# Reading a Helical Site Built Around One Phenylalanine

## The site and the starting design

One phenylalanine gives this site its character: a flat, greasy aromatic ring on a helix, with polar and positively charged residues around it. It belongs to an XRE family transcriptional regulator from Aquimarina, a family known for binding DNA through a helix-turn-helix fold. The binder is a small protein of three helices.

Target sequence: MGLPELAHAIRKELSVNEIKQAAKEFGLSHFYFTQKIKSIDTSRDDLLRAVECLLKVHNAKNDKIQELYTKFLKEYENKK

Starting binder sequence: MSKKDKALYDAADDTFVILYEKYPDRKEFEKAAAKVILEVKKISPVVFEKLVKDAKDHGWNFVEELKNQ

A model of the two together, with the target as the first chain:
């Protein structure tokens, strides 16, 4: 699996708003970020940075779920 | 830019994403995108100018492409 395929796979897991957040982190509009990912002319460095931005948004989503789970467990233990 | 101008820019930019998926032929995409930009001009010349400038900065000249056809 190459970088373009990885970027596509991660993007498929994200909502439009999450992709737009990744675009904002990268420094491009939604359209120009999408173009950067899809273009065969995009440098490996740009693709790697784009993947990083997508993973940051994806990982933050998972971290948020873990925070909620931890909070719920604390509340359950306190009510025992 | 005002909140309304930013929202208009973002709406046009999101529309470009949709059009690019719909029109795999570059010429057809560019024609459709140029029409969106021209409609934006009727609403806000400020947003129009920013759309054109940003497009040129990324190697796209949608308005010029329409004129050449």
């Amino acid at each position: 699996m190459g970088l373009p395929e990885l970027a596509h796979a991660i993007r498929k897991e994200l909502s439009v708003n999450e992709i737009k957040q990744a675009a904002k982190e990268f420094g491009l509009s939604h359209f120009y970020f999408t173009q950067k990912i899809k273009s065969i002319d995009t440098s490996r460095d740009d693709l790697l940075r784009a993947v990083e931005c997508l993973l940051k948004v994806h990982n933050a989503k998972n971290d948020k779920i873990q925070e909620l789970y931890t909070k719920f467990l604390k509340e359950y233990e306190n009510k025992k | 830019m005002s909140k309304k101008d930013k929202a208009l820019y973002d709406a046009a930019d999101d529309t470009f994403v949709i059009l690019y998926e719909k029109y795999p032929d570059r010429k057809e995409f560019e024609k459709a995108a140029a029409k969106v930009i021209l409609e934006v001009k009727k609403i806000s010349p400020v947003v129009f100018e920013k759309l054109v400038k940003d497009a040129k900065d990324h190697g796209w000249n949608f308005v010029e492409e329409l004129k050449n056809q």

Everything reported here, structures and outcomes alike, is a computed prediction and not a laboratory measurement.

The phenylalanine is the target's Phe31. In the starting model, the binder's helix 1 covers it with Asp13, Phe16, Val17 and Tyr20, and helix 2 adds Phe29. Asp13 also hydrogen-bonds to the target's Ser29 and to the backbone of His30 and Phe31, while Asp14 pairs with Lys20. From helix 3, Ala55 and His58 meet the target's Tyr32. Each step below changes one binder residue in the best design so far.

## Helix 1 over His30 and Phe31

What does Asp13→Pro do near the start of the binder's helix 1? It is predicted to destabilize the complex strongly, so the starting design stays the best so far. Asp13 hydrogen-bonds through its side chain to the target's Ser29 and to the backbone of His30 and Phe31, and it lies against the Phe31 ring. With proline, the model no longer settles on a trustworthy arrangement. A likely reason is that proline has no carboxylate to make those bonds.

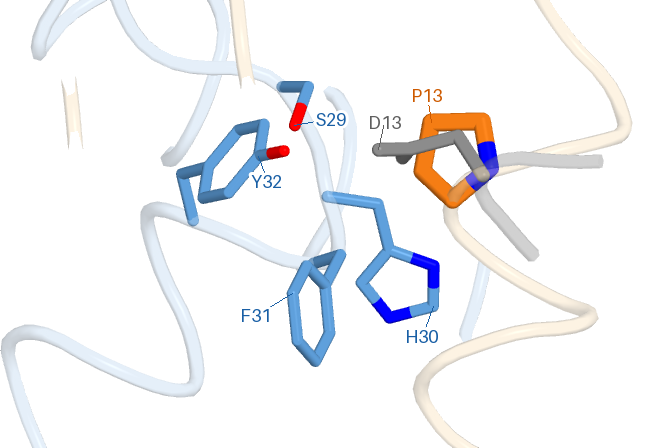
Asp13→Pro, laid onto the earlier design's pose, with the old side chain in gray, the new one in orange and the target's Ser29, His30, Phe31 and Tyr32 in blue. The close-ups each come from a single predicted structure, whose polar contacts are dashed; some don't hold up in repeat predictions, and the text doesn't count them.

How does the design respond to Val17→Ala, one turn further along helix 1? The substitution is expected to hurt, and it is not kept. Valine rests against the target's His30 and Phe31; alanine keeps only a marginal touch on Phe31. The smaller side chain probably leaves too little nonpolar surface to cover the ring.

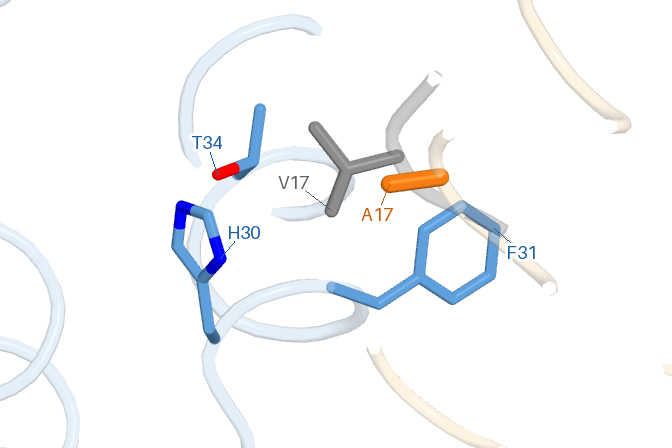
Close-up of Val17→Ala with the target's His30, Phe31 and Thr34.

Next to it, what follows from Phe16→Leu? This step is expected to help, and leucine is carried forward. Both side chains pack against the target's Phe31, so that contact alone does not account for the gain. The changes lie elsewhere: the binder's Tyr20 now also reaches Thr34, and its Trp60 stacks on and hydrogen-bonds to Gln35. Perhaps the less bulky leucine lets these neighbors sit closer.

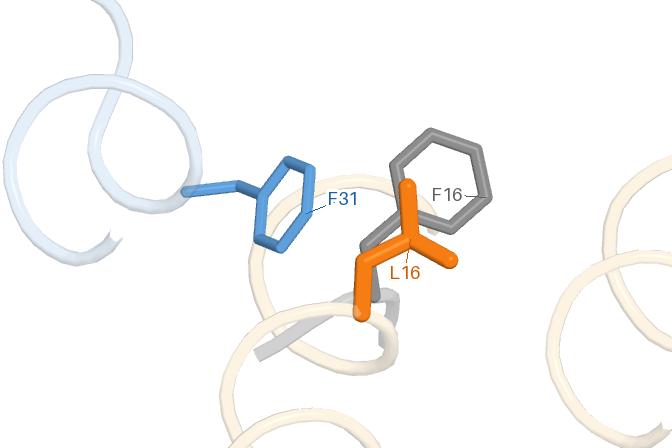
Close-up of Phe16→Leu with the target's Phe31.

With Leu16 in place, can Asp13→Glu keep the acid but lengthen its arm? The complex is predicted to be strongly destabilized, and aspartate stays. Yet glutamate keeps every kind of contact aspartate had: the hydrogen bonds to Ser29 and to the backbone of His30 and Phe31, and the packing on Phe31. Elsewhere, Tyr20 loses Thr34 and Asp54 loses Tyr32, while Glu21 gains Lys38. These contacts do not explain so large a drop; the extra length may simply fit less well.

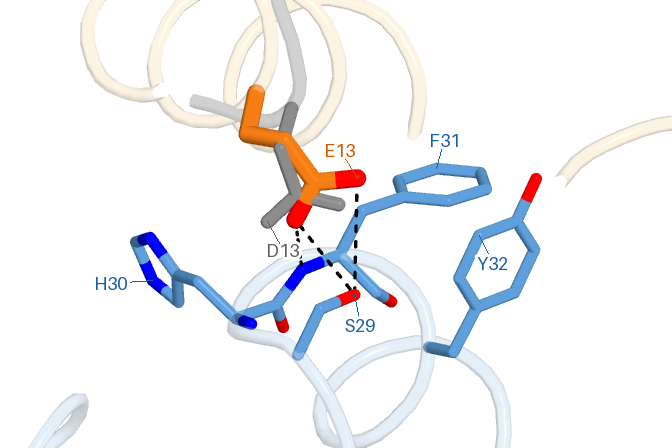
Close-up of Asp13→Glu with the target's Ser29, His30, Phe31 and Tyr32.

## Helix 3 beside Tyr32

What happens at the far end of the binder with His58→Val? A strong destabilization is predicted, and histidine remains. His58 packs on the target's Tyr32, whereas the valine version gives no reliable placement of the binder. Valine is neither polar nor aromatic, and losing either quality could matter here.

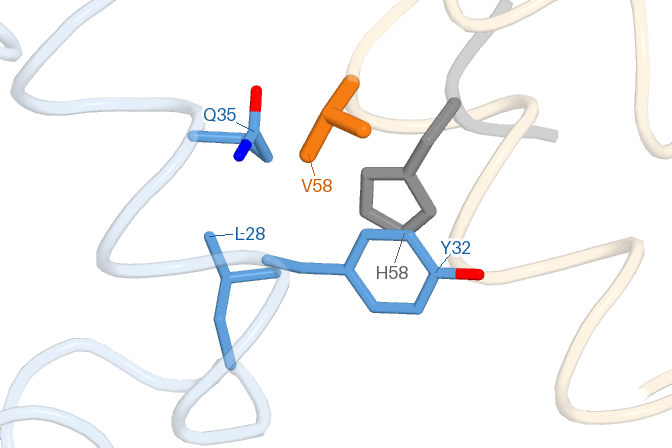
Close-up of His58→Val with the target's Leu28, Tyr32 and Gln35.

Does a larger nonpolar side chain do the job, as in His58→Leu? This too is expected to hurt badly, and the best design so far is unchanged. Once more the contact with Tyr32 gives way to a model without a dependable pose. Leucine is closer to histidine in size, so bulk alone does not seem to be what this position needs.

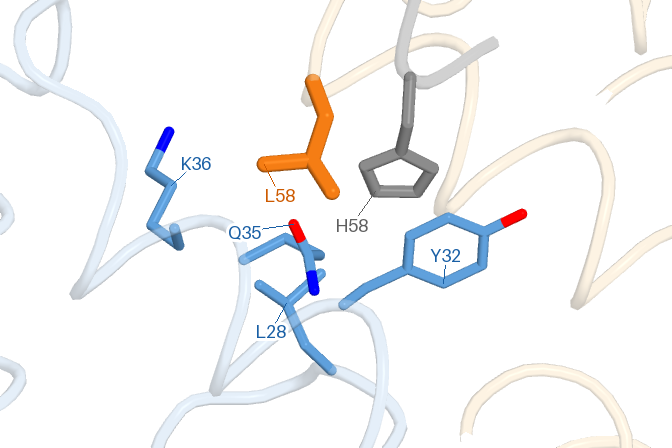
Close-up of His58→Leu with the target's Leu28, Tyr32, Gln35 and Lys36.

## The acidic residues of helix 1

Further along helix 1, what does Glu21→Asp change? It is predicted to stabilize the complex, and Asp21 joins Leu16 in the best design so far. Glutamate forms a salt bridge with the target's Arg11; aspartate forms one with Arg11 and another with Lys38. The backbone of the binder's Tyr20 also gains a hydrogen bond to Lys38. An acid serving two positive charges is a plausible source of the gain.

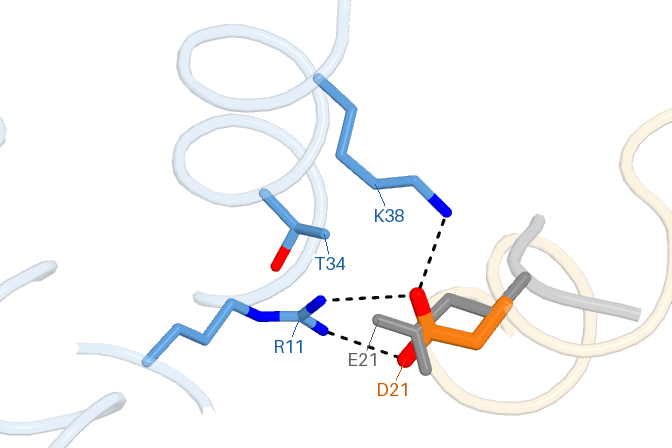
Close-up of Glu21→Asp with the target's Arg11, Thr34 and Lys38.

What if the neighboring acid is removed by Asp14→Ala? The complex is expected to suffer greatly, and aspartate stays. Asp14 has a salt bridge and packing with the target's Lys20 and a hydrogen bond to His30; alanine holds no lasting contact with the target. Val17 also loses Thr34, while His58 picks up Leu28. The simplest reading is that Lys20 is left without its partner charge.

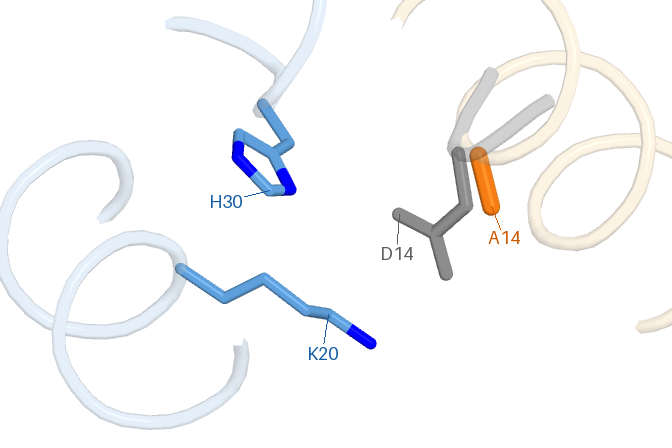
Close-up of Asp14→Ala with the target's Lys20 and His30.

Can an uncharged look-alike replace the new acid, as in Asp21→Asn? It is predicted to destabilize the complex strongly, so Asp21 stays. The salt bridges to Arg11 and Lys38 shrink to one hydrogen bond to Lys38, and the backbone hydrogen bonds from Tyr20 to Lys38 and from His58 to Gln35 also vanish. Asparagine is nearly the same size as aspartate, which suggests that the negative charge is what counts.

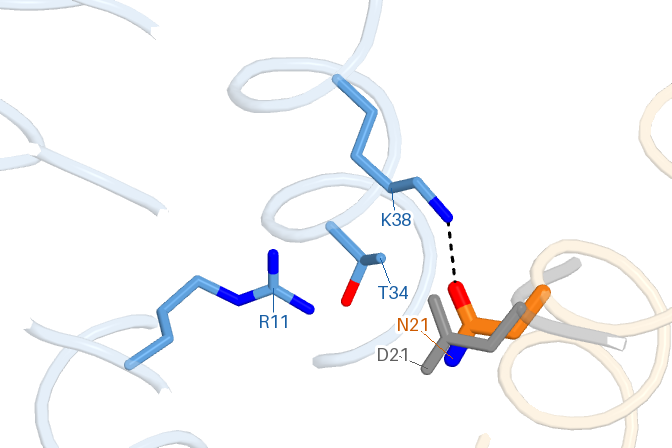
Close-up of Asp21→Asn with the target's Arg11, Thr34 and Lys38.

## Between Tyr32 and Phe31

Would an aromatic ring suit the helix 3 position facing Tyr32, through Asp54→Phe? This substitution is expected to hurt badly, and it is dropped. Both the aspartate and the phenylalanine pack on the target's Tyr32, so the contacts do not explain the loss. Trading a small charged group for a large greasy one may carry a cost they do not show.

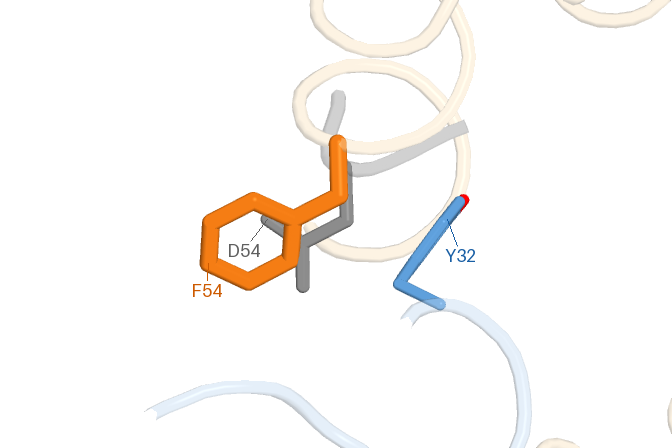
Close-up of Asp54→Phe with the target's Tyr32.

Back on helix 1, how does Leu16→Met compare? It is predicted to leave the complex about as stable as before, and leucine is retained. Either side chain packs on the target's Phe31. Both are flexible and nonpolar, with similar bulk, which fits the near tie.

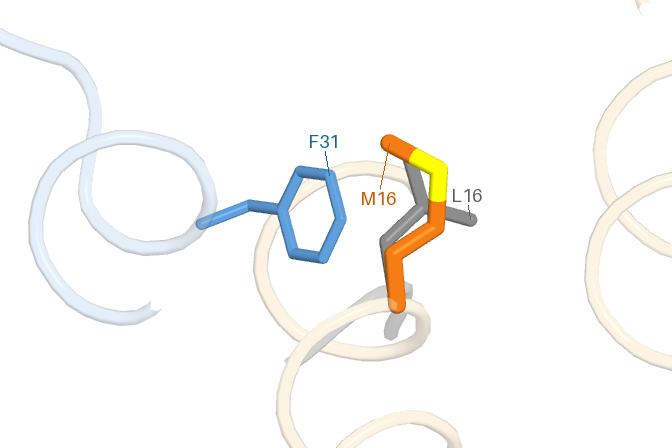
Close-up of Leu16→Met with the target's Phe31.

What does Leu51→Pro do in helix 3, at a residue that only grazes the target? A strong destabilization is predicted, and leucine stays. The slight contact with Tyr32 is the same before and after, but the backbone hydrogen bond from His58 to Gln35 is gone. Proline commonly disturbs helices, so the harm probably comes through the binder's own shape.

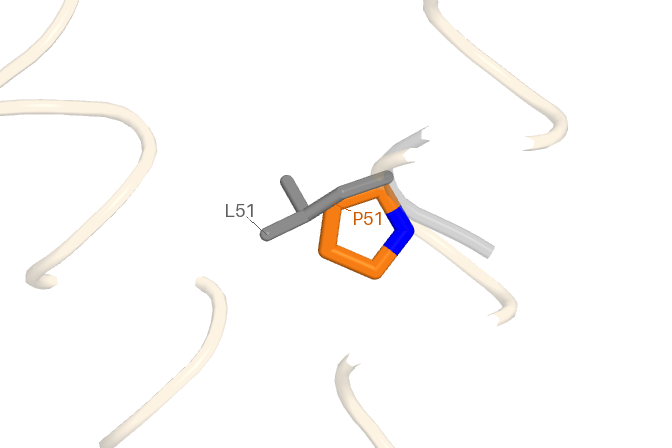
Close-up of Leu51→Pro, where no target residue is close enough to be drawn.

Can position 16 take a polar side chain, as in Leu16→Asn? The substitution is expected to hurt, and it is not carried forward. Asparagine still packs on the target's Phe31, as leucine does. The contact survives but its character changes: a polar amide is likely a poorer match for a greasy ring.

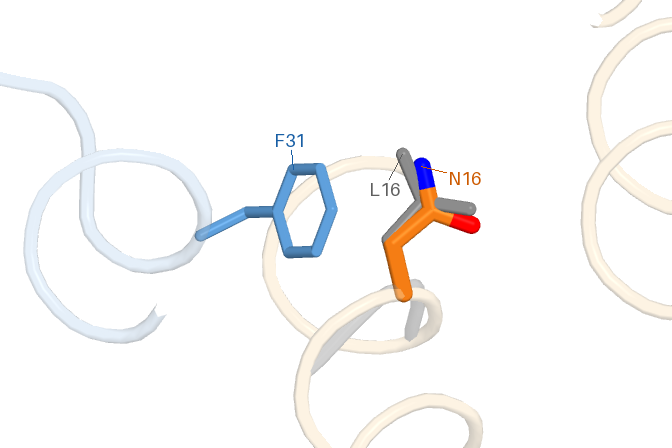
Close-up of Leu16→Asn with the target's Phe31.

If alanine is too little at position 14, is Asp14→Gln enough? It is predicted to destabilize the complex, though less severely than alanine, and aspartate remains. Glutamine keeps the hydrogen bond to His30 and the packing on Lys20, but not the salt bridge. The binder's Asp10 forms one with Lys20 instead, while Val17 loses Thr34. Polarity without charge seems to be only a partial substitute.

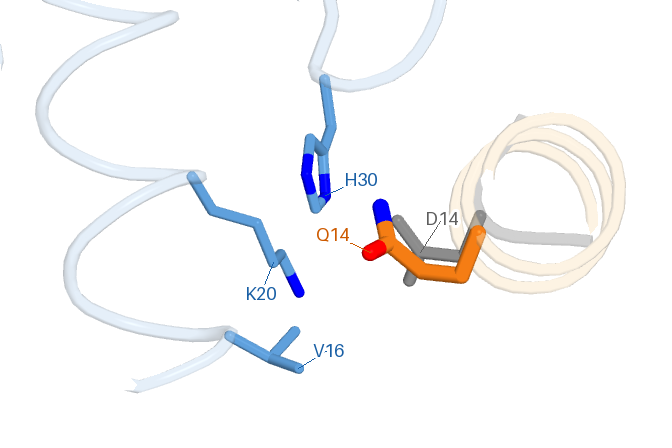
Close-up of Asp14→Gln with the target's Val16, Lys20 and His30.

## Helix 2 and helix 1 around the Phe31 ring

What becomes of the helix 2 contact after Phe29→Glu? The complex is expected to be less stable, and phenylalanine stays. Its packing on the target's Phe31 fades to a faint touch. Backbone hydrogen bonds from Tyr20 to Lys38 and from His58 to Gln35 disappear, as does Asp54's contact with Tyr32. A charged side chain is a poor companion for an aromatic ring.

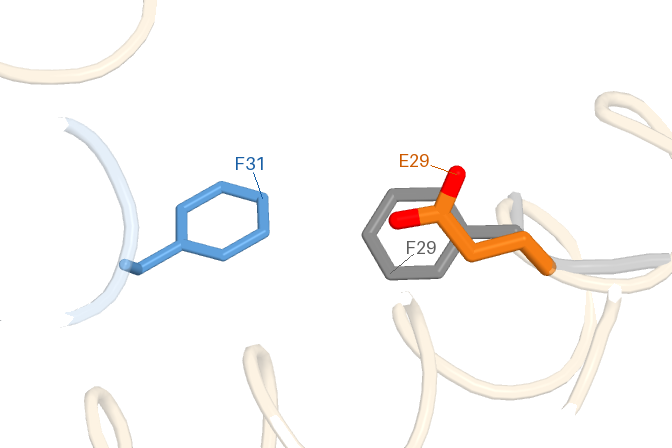
Close-up of Phe29→Glu with the target's Phe31.

Does Phe29→Leu, which stays nonpolar, fare any differently? It is predicted to destabilize the complex strongly, so phenylalanine is kept. Leucine makes no stable contact with the target, and Trp60 and the backbone of His58 both let go of Gln35, though His58 gains Leu28. Greasiness alone does not appear to suffice; the broad aromatic ring may be needed to reach Phe31.

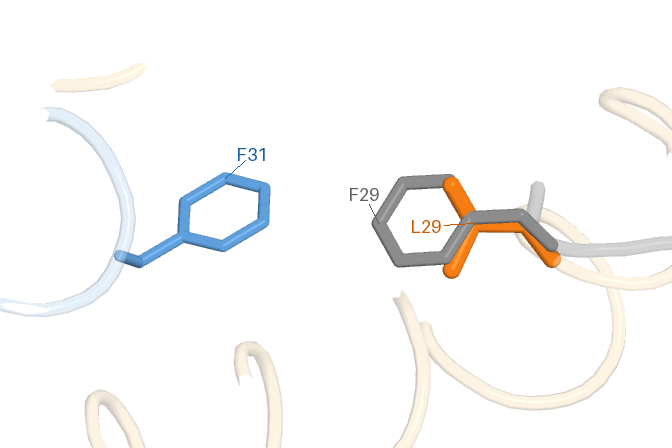
Close-up of Phe29→Leu with the target's Phe31.

And if position 17 grows by one carbon, with Val17→Ile? That is expected to hurt badly, and valine stays. In the best design so far, Val17 packs on the target's His30, Phe31 and Thr34; with isoleucine the model finds no arrangement it can stand behind. Since the smaller alanine also hurts, the space here probably suits valine closely.

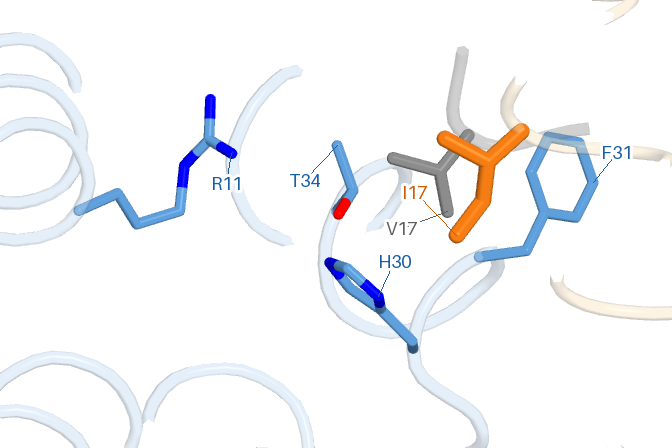
Close-up of Val17→Ile with the target's Arg11, His30, Phe31 and Thr34.

## The best design and what this target wants

The overall best is the starting design with Phe16→Leu and Glu21→Asp, and it is predicted to be far more favorable than the start.

Final binder sequence: MSKKDKALYDAADDTLVILYDKYPDRKEFEKAAAKVILEVKKISPVVFEKLVKDAKDHGWNFVEELKNQ

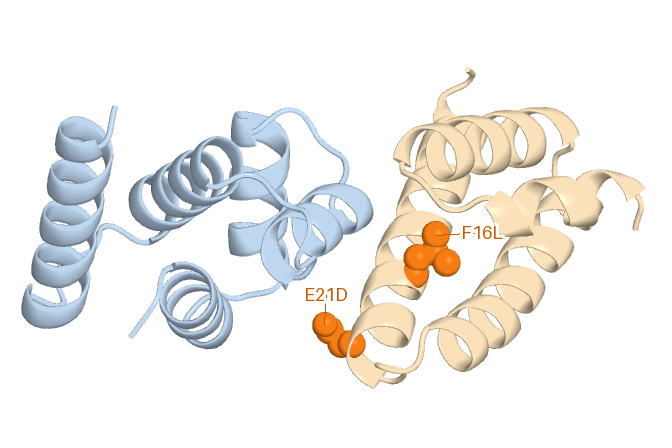
The whole final complex, with the target in pale blue, the binder in pale orange and the side chains that differ from the start as orange spheres.

The predictions favor a binder whose helix 1 carries most of the interface. Around the target's Phe31, they favor a flexible nonpolar side chain at position 16, where leucine and methionine come out nearly level, ahead of phenylalanine and asparagine. Position 17 wants valine, neither smaller nor larger among the variants tried. Position 29 wants phenylalanine; neither a charged residue nor leucine replaces it.

Around that ring, the target's positive charges call for acids: aspartate at position 14 for Lys20, and aspartate at position 21 for Arg11 and Lys38. Neutral stand-ins fall short at both. Aspartate is also favored at position 13, by Ser29 and the backbone of His30 and Phe31, although the contacts do not show why glutamate does so poorly.

Near the target's Tyr32, histidine at position 58 outperforms valine and leucine, and aspartate at position 54 outperforms phenylalanine, for reasons that remain uncertain. Proline is best avoided at positions 13 and 51, including where the residue hardly meets the target. A broader caution also follows: keeping a contact, as Asp13→Glu and Asp54→Phe do, does not guarantee a favorable prediction.